# Minibinder mutations against a bacterial universal stress protein

The target was a bacterial universal stress protein.

Target sequence: MTFQHLLVATDGSELSQRALLQALALAKALGARLRILTVEGTLPVSLVGAGELVDTGAIEALMKAAQLQSQQILDTAAATAEQAGVSAEVVKRISAQPSMAILEEARSQACDLIVMASHGRRGLQGLLLGSETQRVLTQSSCPVLVVR

Starting binder: MKELKFEDFTVEYEKDGKFYRGYITFDSEDENEDEEIAALLPLIKEKEIKIKYLAYIGNEIEILFNAKEITLEKAVEAMAEFGEFIKKRREQ

Structure prediction before any mutation:
């Protein structure tokens, strides 16, 4: 029995695109379901409470920009999956903490492998990973495949 | 870091706190790393080997095991088996 339900996180970056492409290839090779998640950030608390630096028009523009960016990420991911010939579910979560959104999506959807990108490299004391990847590793109940 | 040498690959390993960290380093690179990972993953699952982390970079596979879920002996044995599996796959 192999892995059956993969979760890949993408933020639209070039590095996360590598993770997406590898997850698509793996899903195809394994005959596994693939869930593609992007996490849309929330407005920083400092901007909401500052008043003196930001007005409501600027707040609305930032929120619209975030929504447009996340929609572009979803559309690109869907197109990438279609081009690869992989039927994948493309979803969004809104969260200030991408690692928590990834963990909750994997748990709630019973994913058995998380695929994510990291700039980590072999260091003098072993694994050197980005902070979001490290948080996912610490708390995940399923294995994590890291793409570099 | 301790080392076991095999014909076409080397296994390196150490205990790092709550984890066993291992590296399987092959003598040569293979352009089909995605296919090798795809073949290795079913073996990991079938053998019920609990891993925390996996990465394949160049000629090296990095694996992290939770020391609470596997003994060092079993982790090293698993890595040797994974190395042998990939080696045999390349010979075909």
């Amino acid at each position: 029995m192999t892995f059956q339900h993969l979760l890949v996180a993408t933020d639209g970056s070039e590095l996360s695109q590598r993770a997406l492409l590898q997850a698509l290839a793996l899903a195809k090779a394994l005959g596994a379901r693939l869930r593609i998640l992007t996490v849309e950030g929330t407005l920083p608390v400092s901007l909401v409470g500052a008043g003196e630096l930001v007005d409501t028009g600027a707040i609305e523009a930032l929120m619209k920009a975030a929504q447009l960016q996340s929609q572009q990420i979803l559309d690109t991911a869907a197109a990438t999956a279609e081009q690869a010939g992989v039927s994948a579910e493309v979803v969004k979560r809104i969260s200030a903490q991408p690692s928590m959104a990834i963990l909750e999506e994997a748990r709630s959807q019973a994913c058995d492998l998380i695929v994510m990108a990291s700039h980590g490299r072999r260091g003098l004391q072993g694994l050197l990973l980005g902070s979001e990847t490290q948080r996912v590793l610490t708390q995940s109940s399923c294995p994590v495949l890291v793409v570099r | 870091m301790k080392e076991l040498k095999f014909e076409d690959f080397t296994v390196e390993y150490e205990k790092d706190g709550k984890f066993y960290r291992g590296y399987i380093t092959f003598d040569s690179e293979d352009e089909n790393e995605d296919e090798e990972i795809a073949a290795l993953l079913p073996l990991i699952k079938e053998k019920e080997i609990k891993i925390k982390y996996l990465a394949y970079i160049g000629n090296e596979i990095e694996i992290l095991f939770n020391a609470k879920e596997i003994t060092l002996e079993k982790a090293v044995e698993a890595m040797a088996e994974f190395g042998e599996f990939i080696k045999k796959r390349r010979e075909q």

All structures and effects on binding described here were computational predictions, and none was measured.

## Strand 4 and helix 1

The first design carried Ala55Ser, in binder strand 4, where alanine only grazed target Val146. It ranked better than the starting binder and became the parent. The serine hydrogen-bonded to the backbone of Val146, so its small hydroxyl probably added a polar anchor beside the paired binder and target strands.

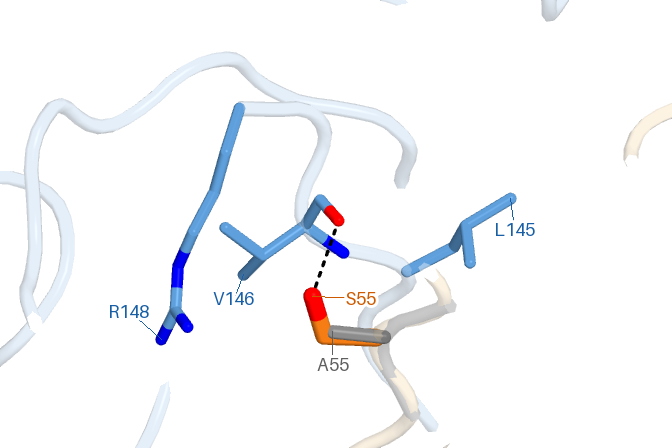
Ala55Ser near target Leu145, Val146 and Arg148, with the old side chain in gray, the new one in orange and target residues in blue. Each close-up shows one of several predicted models, with close polar atoms joined by dashes; a bond that most other predictions lack is treated as absent in the text.

Ile37Thr altered a helix 1 residue that rested against target Leu26 and Leu145. Predicted binding was weaker, and the parent was kept. Threonine still reached both leucines, although binder Lys45 lost touch with target Met1. A smaller, more polar side chain likely covered this hydrophobic patch less well.

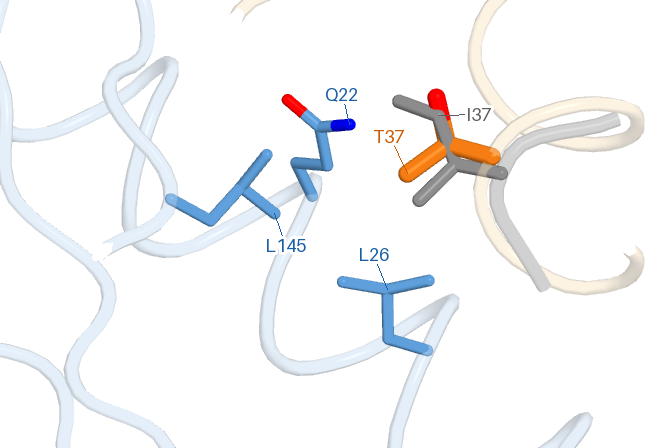
Ile37Thr with target Gln22, Leu26 and Leu145.

## The sheet and the opposing helix

Tyr23Leu + Lys52Gln + Leu64Lys changed three strands. Tyr23 had lain against target Arg122 and hydrogen-bonded to the Gly123 backbone, Lys52 had bonded to the backbones of target Leu137, Ser140 and Val144, and Leu64 had no lasting contact. The design underperformed by a wide margin in silico and was dropped. Gln52 preserved the hydrogen bonds, but Leu23 lost contact, and binder Glu12 and Glu60 lost their salt bridges to Arg122. Disruption around that arginine was a plausible cause, though no single mutation could be blamed.

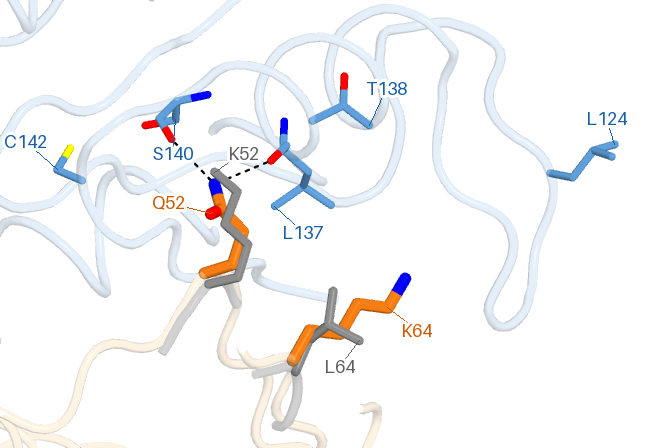
Lys52Gln and Leu64Lys with target Leu124, Leu137, Thr138, Ser140 and Cys142.

Tyr56Phe removed the hydroxyl from a strand 4 residue with no persistent target contact. The ranking was essentially unchanged, so tyrosine stayed. Phenylalanine brushed target Val146, and binder Arg21 settled against target Gly126. The hydroxyl seemed to contribute little.

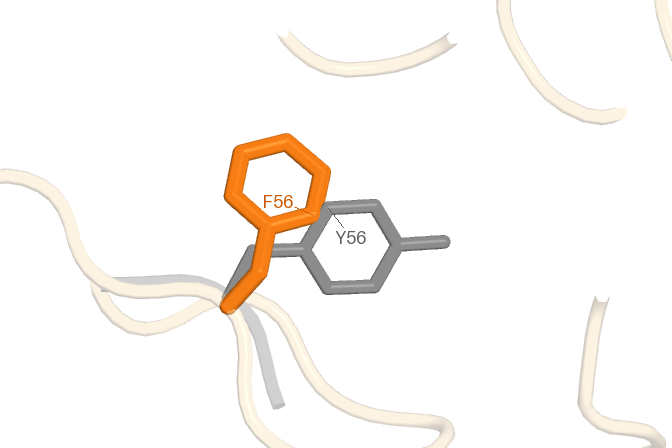
Tyr56Phe, with no target residue near enough to draw.

Next came Glu12Val + Leu41Phe + Lys45Glu. Glu12, in strand 2, had formed a salt bridge with target Arg122. In helix 1, Leu41 had touched target Phe3 and Leu26, and Lys45 had covered target Met1, Thr2 and Phe3. A large predicted loss followed, and the parent stood.

Phe41 additionally reached target Leu30, Leu113 and Leu145, and Glu45 bonded to the Thr2 backbone. However, the salt bridge vanished, as did the packing of binder Tyr23, Ile37 and Pro42 on target Arg122, Leu26 and Thr2, respectively. The lost charge pair or a helix displaced by the larger ring may have outweighed the new contacts.

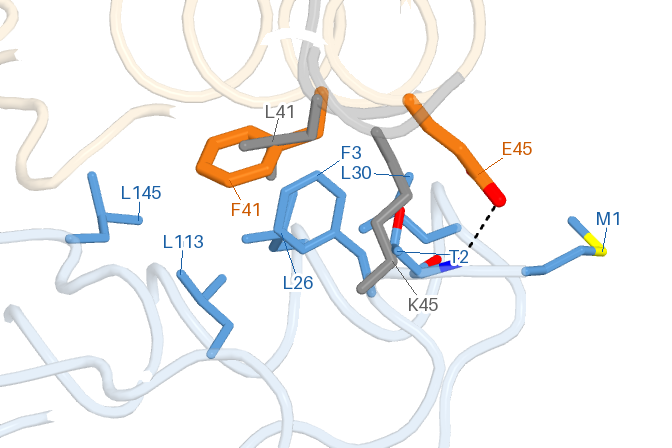
Leu41Phe and Lys45Glu with target Met1, Thr2, Phe3, Leu26, Leu30, Leu113 and Leu145.

In Asp8Gly + Pro42Arg + Leu64Lys, only the helix 1 proline had been in steady contact, with target Thr2 and Leu30. This design outperformed the parent in silico and replaced it. Arg42 kept both contacts and hydrogen-bonded to the backbone of target Ala29, while Gly8 and Lys64 made no stable contact. Binder Ala38 gained packing on Leu30 and Arg21 bonded to the target Gln125 backbone, although Tyr53 lost its bond to target Arg148. Arginine's reach and its better fit to a helix may have helped, but the three mutations were not separated here.

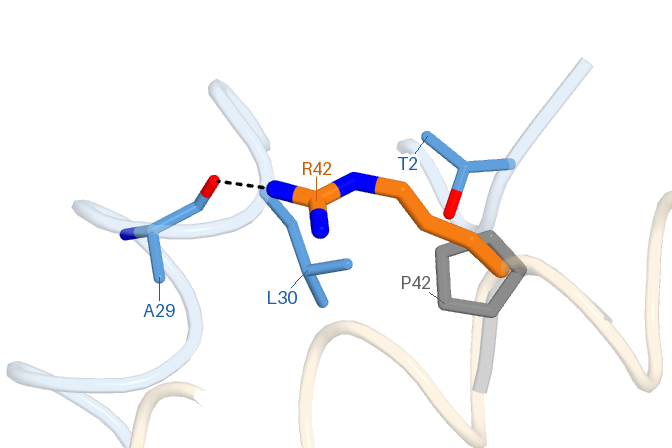
Pro42Arg with target Thr2, Ala29 and Leu30.

Ala38Leu + Lys45Val + Ser55Trp replaced the alanine against target Leu30, the lysine over target Met1, Thr2 and Phe3, and the serine that now bonded to target Arg148 as well as the Val146 backbone. It ranked far worse and was discarded. No reliable bound structure emerged, leaving the cause uncertain. Leucine and tryptophan may have crowded tight sites, and tryptophan could not have reproduced the hydroxyl's bonds.

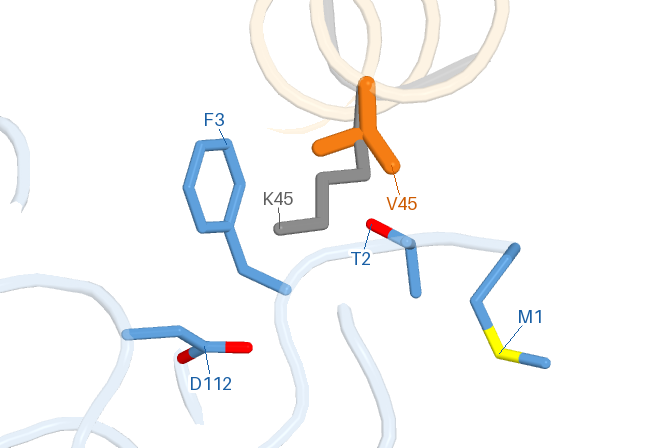
Lys45Val, with the variant overlaid on the parent's pose, beside target Met1, Thr2, Phe3 and Asp112.

## Around the target's loops

Glu35Trp + Ile57Val + Glu62Ile followed. Glu35, in helix 1, had skimmed target Ala29, and Ile57, in strand 4, had leaned on target Arg148. Glu62, in strand 5, had lightly touched target Gly126, Leu127 and Arg148. The result was a predicted loss, so none was retained. Trp35 found no steady partner, Val57 still met Arg148, and Ile62 made only glancing contacts. Binder Arg21 and Leu54 lost their contacts with target Gln125 and Leu145. Removing a negative charge near Arg148 was one possible cause.

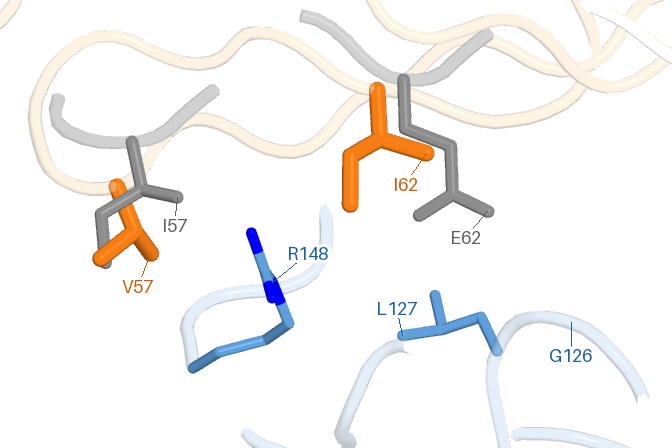
Glu62Ile and Ile57Val with target Gly126, Leu127 and Arg148.

Glu69Asp shortened a binder loop residue that had no regular contact with the target. It ranked level with the parent and was not adopted. Aspartate also stayed off the interface, as suited a neutral result, though binder Tyr53 lost its packing on target Leu127.

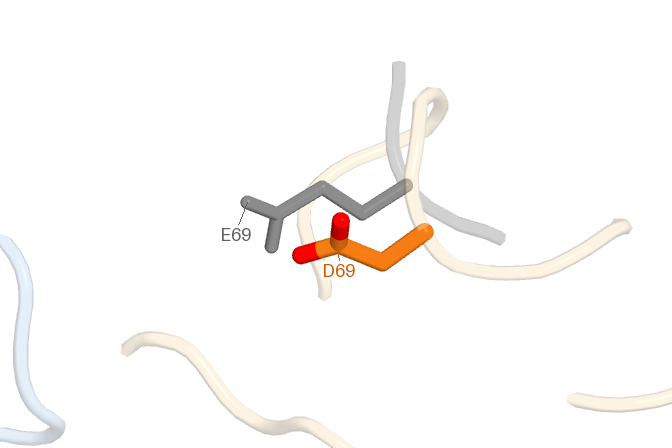
Glu69Asp, with no target residue within drawing range.

Tyr23Ser + Lys45Arg + Leu54Val involved the tyrosine on target Arg122 and the lysine over the target's N-terminus. Leu54 had paired its backbone with target Val144 and Val146 and touched Leu145. The design ranked worse, and the parent remained. Arg45 added a salt bridge to target Asp112, and Val54 kept the leucine's contacts. Ser23, however, lost Arg122, as did binder Glu60. Both designs lacking Tyr23 had now lost that salt bridge, suggesting that the ring helped position the arginine, although both carried other mutations.

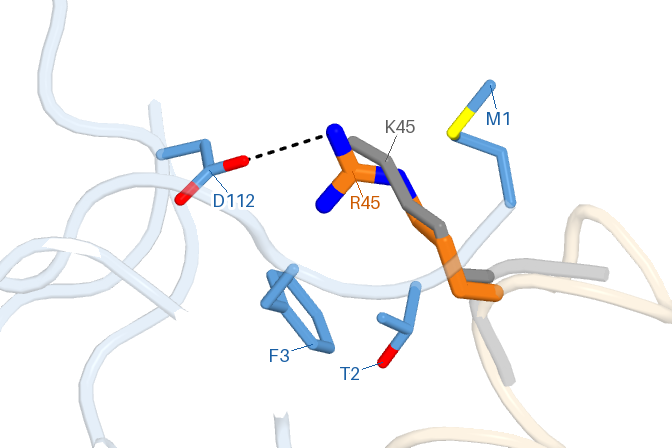
Lys45Arg with target Met1, Thr2, Phe3 and Asp112.

## Helix 1 and the paired strands

Arg42Pro restored the original residue where arginine had touched target Thr2 and Leu30 and bonded to the Ala29 backbone. Predicted binding was much weaker, and arginine stayed. The complex could not be modelled with confidence. This isolated Arg42 as important alongside Gly8 and Lys64, perhaps because proline lacks the hydrogen-bonding side chain and can distort a helix. Earlier designs had docked with Pro42, so the size of the loss seemed to depend on context.

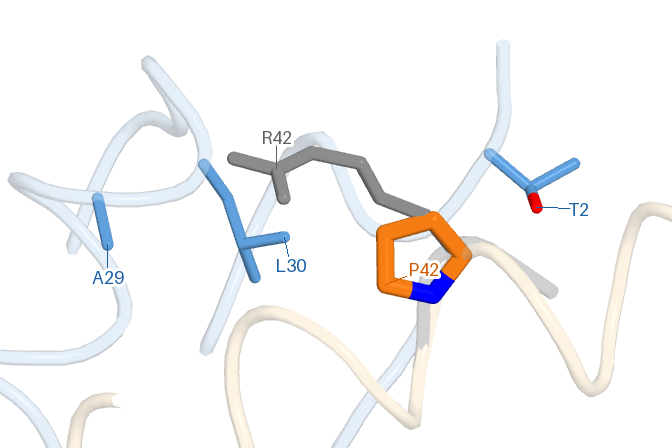
Arg42Pro with target Thr2, Ala29 and Leu30.

Leu54Gln changed the residue that paired with target Val144 and Val146 and contacted Leu145. It underperformed severely in silico and was rejected. No dependable binding mode was found. Glutamine could in principle make the same backbone bonds, so the likelier problem was a polar amide in hydrophobic surroundings.

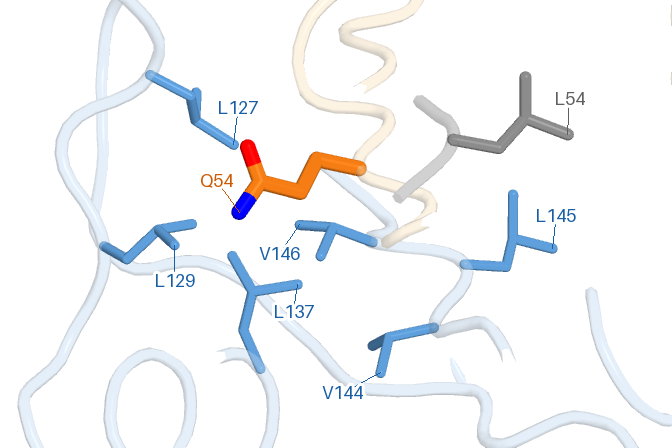
Leu54Gln, overlaid on the parent's pose, with target Leu127, Leu129, Leu137, Val144, Leu145 and Val146.

Leu54Ile + Glu60Ala + Glu62Phe altered the same leucine and two glutamates in strand 5. Glu60 had formed a salt bridge with target Arg122, while Glu62 had grazed target Gly126, Leu127 and Arg148. This gave a predicted loss and was set aside. Ile54 kept the strand pairing and the Leu145 contact, but neither Ala60 nor Phe62 held on to the target, and binder Tyr23 slipped off Arg122. Removing acids opposite the target's arginines looked more costly than exchanging hydrophobic residues, though the effects were not separated.

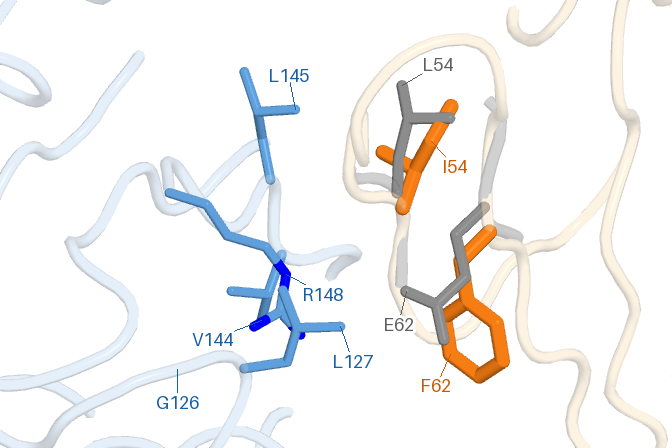
Leu54Ile and Glu62Phe with target Gly126, Leu127, Val144, Leu145 and Arg148.

## Across strands 3 to 5

Asn66Pro changed a strand 5 residue with no sustained target contact. Predicted binding was stronger, and this design became the parent. Proline made no contact either. Binder Ser55 and Tyr56 gained packing on target Val146 and Gln22, while Arg42 and Leu54 lost theirs on target Leu30 and Leu145. These shifts did not clearly explain the gain, though proline may have stiffened the local backbone.

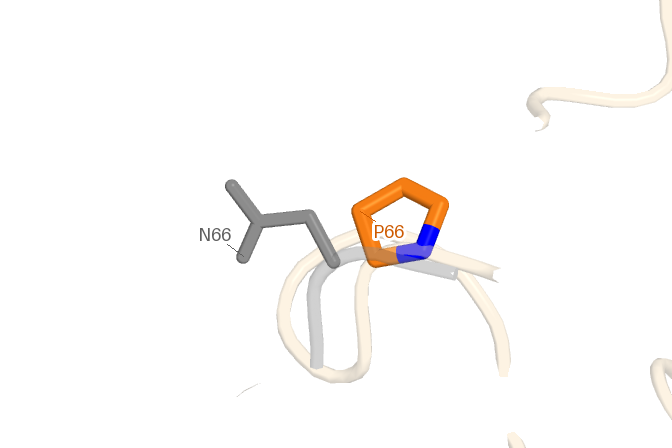
Asn66Pro, with no target residue close enough to show.

Arg21His replaced a strand 3 residue that only skimmed target Gln125 and Gly126. The design ranked far worse, so arginine was kept. No trustworthy complex was predicted, and such faint contacts did not account for the loss. Arginine's length or charge may have supported the neighbouring binder side chains.

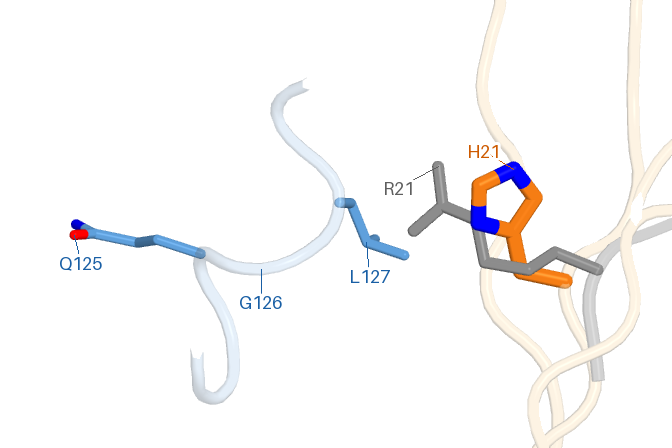
Arg21His with target Gln125, Gly126 and Leu127.

Glu62Val removed a glutamate that, in this parent, formed a salt bridge with target Arg148. It underperformed in silico and was not carried forward. Valine made no lasting contact, and binder Ser55 and Tyr56 lost packing on target Val146 and Gln22, although Leu54 regained Leu145. The missing charge pair was the likely reason, consistent with the losses in the designs containing Ile62 or Phe62.

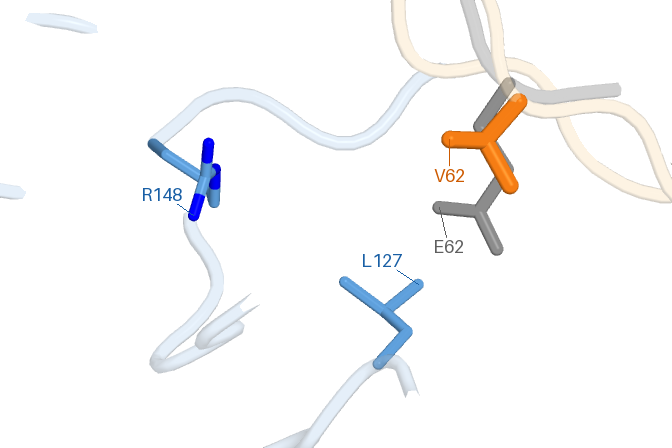
Glu62Val with target Leu127 and Arg148.

Tyr56Phe was tried again, now that the tyrosine lay against target Gln22 and Leu145 and hydrogen-bonded to Gln22. Predicted binding was about the same, and the parent was retained. Phenylalanine kept only the Leu145 contact, while binder Asp34 formed a bond to Gln22 and Tyr53 regained one to target Arg148. These may have compensated, and the hydroxyl again appeared dispensable.

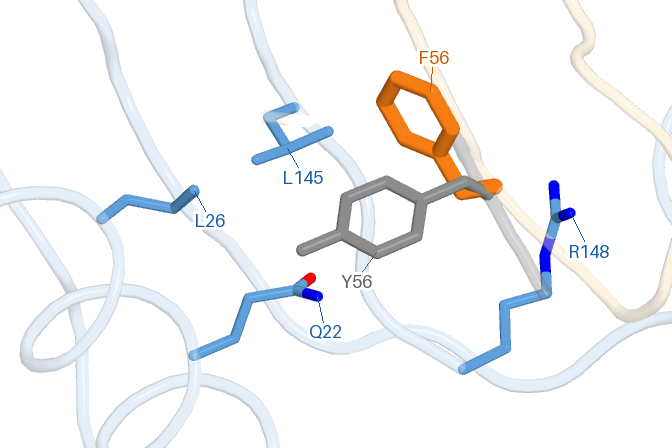
Tyr56Phe with target Gln22, Leu26, Leu145 and Arg148.

## What the target wants from a binder

The best design carried Asp8Gly + Pro42Arg + Ala55Ser + Leu64Lys + Asn66Pro. It ranked far better than the starting binder, with a confidently predicted interface.

Final binder: MKELKFEGFTVEYEKDGKFYRGYITFDSEDENEDEEIAALLRLIKEKEIKIKYLSYIGNEIEIKFPAKEITLEKAVEAMAEFGEFIKKRREQ

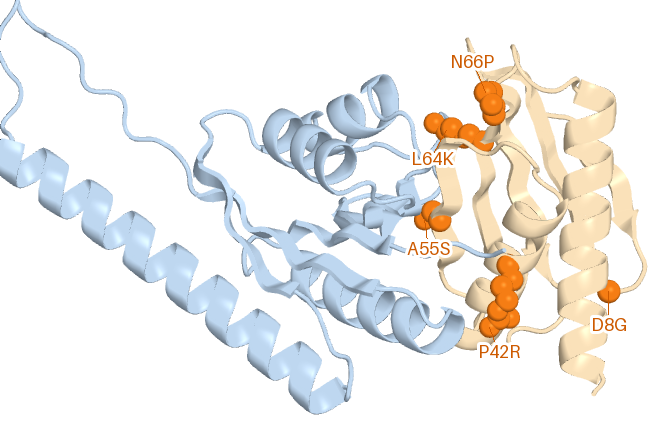
The final complex, with the target in pale blue, the binder in pale orange and side chains that differ from the start as orange spheres.

The predictions favored a binder strand paired with target Val144 and Val146 through the backbones of residues 52 and 54. Along it, they favored hydrophobic Leu54, a small hydroxyl at 55 and an aromatic ring at 56. Binder Tyr53, never mutated, covered target Leu127, Leu129, Leu137 and Val146.

In helix 1, the favored arrangement set hydrophobic Ile37, Ala38 and Leu41 against the patch around target Phe3, Leu26 and Leu30. The long side chains of Arg42 and Lys45 reached the target's Ala29 backbone and N-terminus, respectively. On the sheet, the predictions favored acids facing the target's arginines: Glu12 and Glu60 at Arg122, supported by Tyr23, and Glu62 at Arg148. Binder Arg21 and Pro66 were also preferred, for reasons the contacts left unclear.

The single mutations argued against polar residues at 37 or 54, histidine at 21, proline at 42 and loss of the acid at 62. The combined mutations, less decisively, argued against added bulk at 38, 41 or 55 and against removing the binder's partners for Arg122.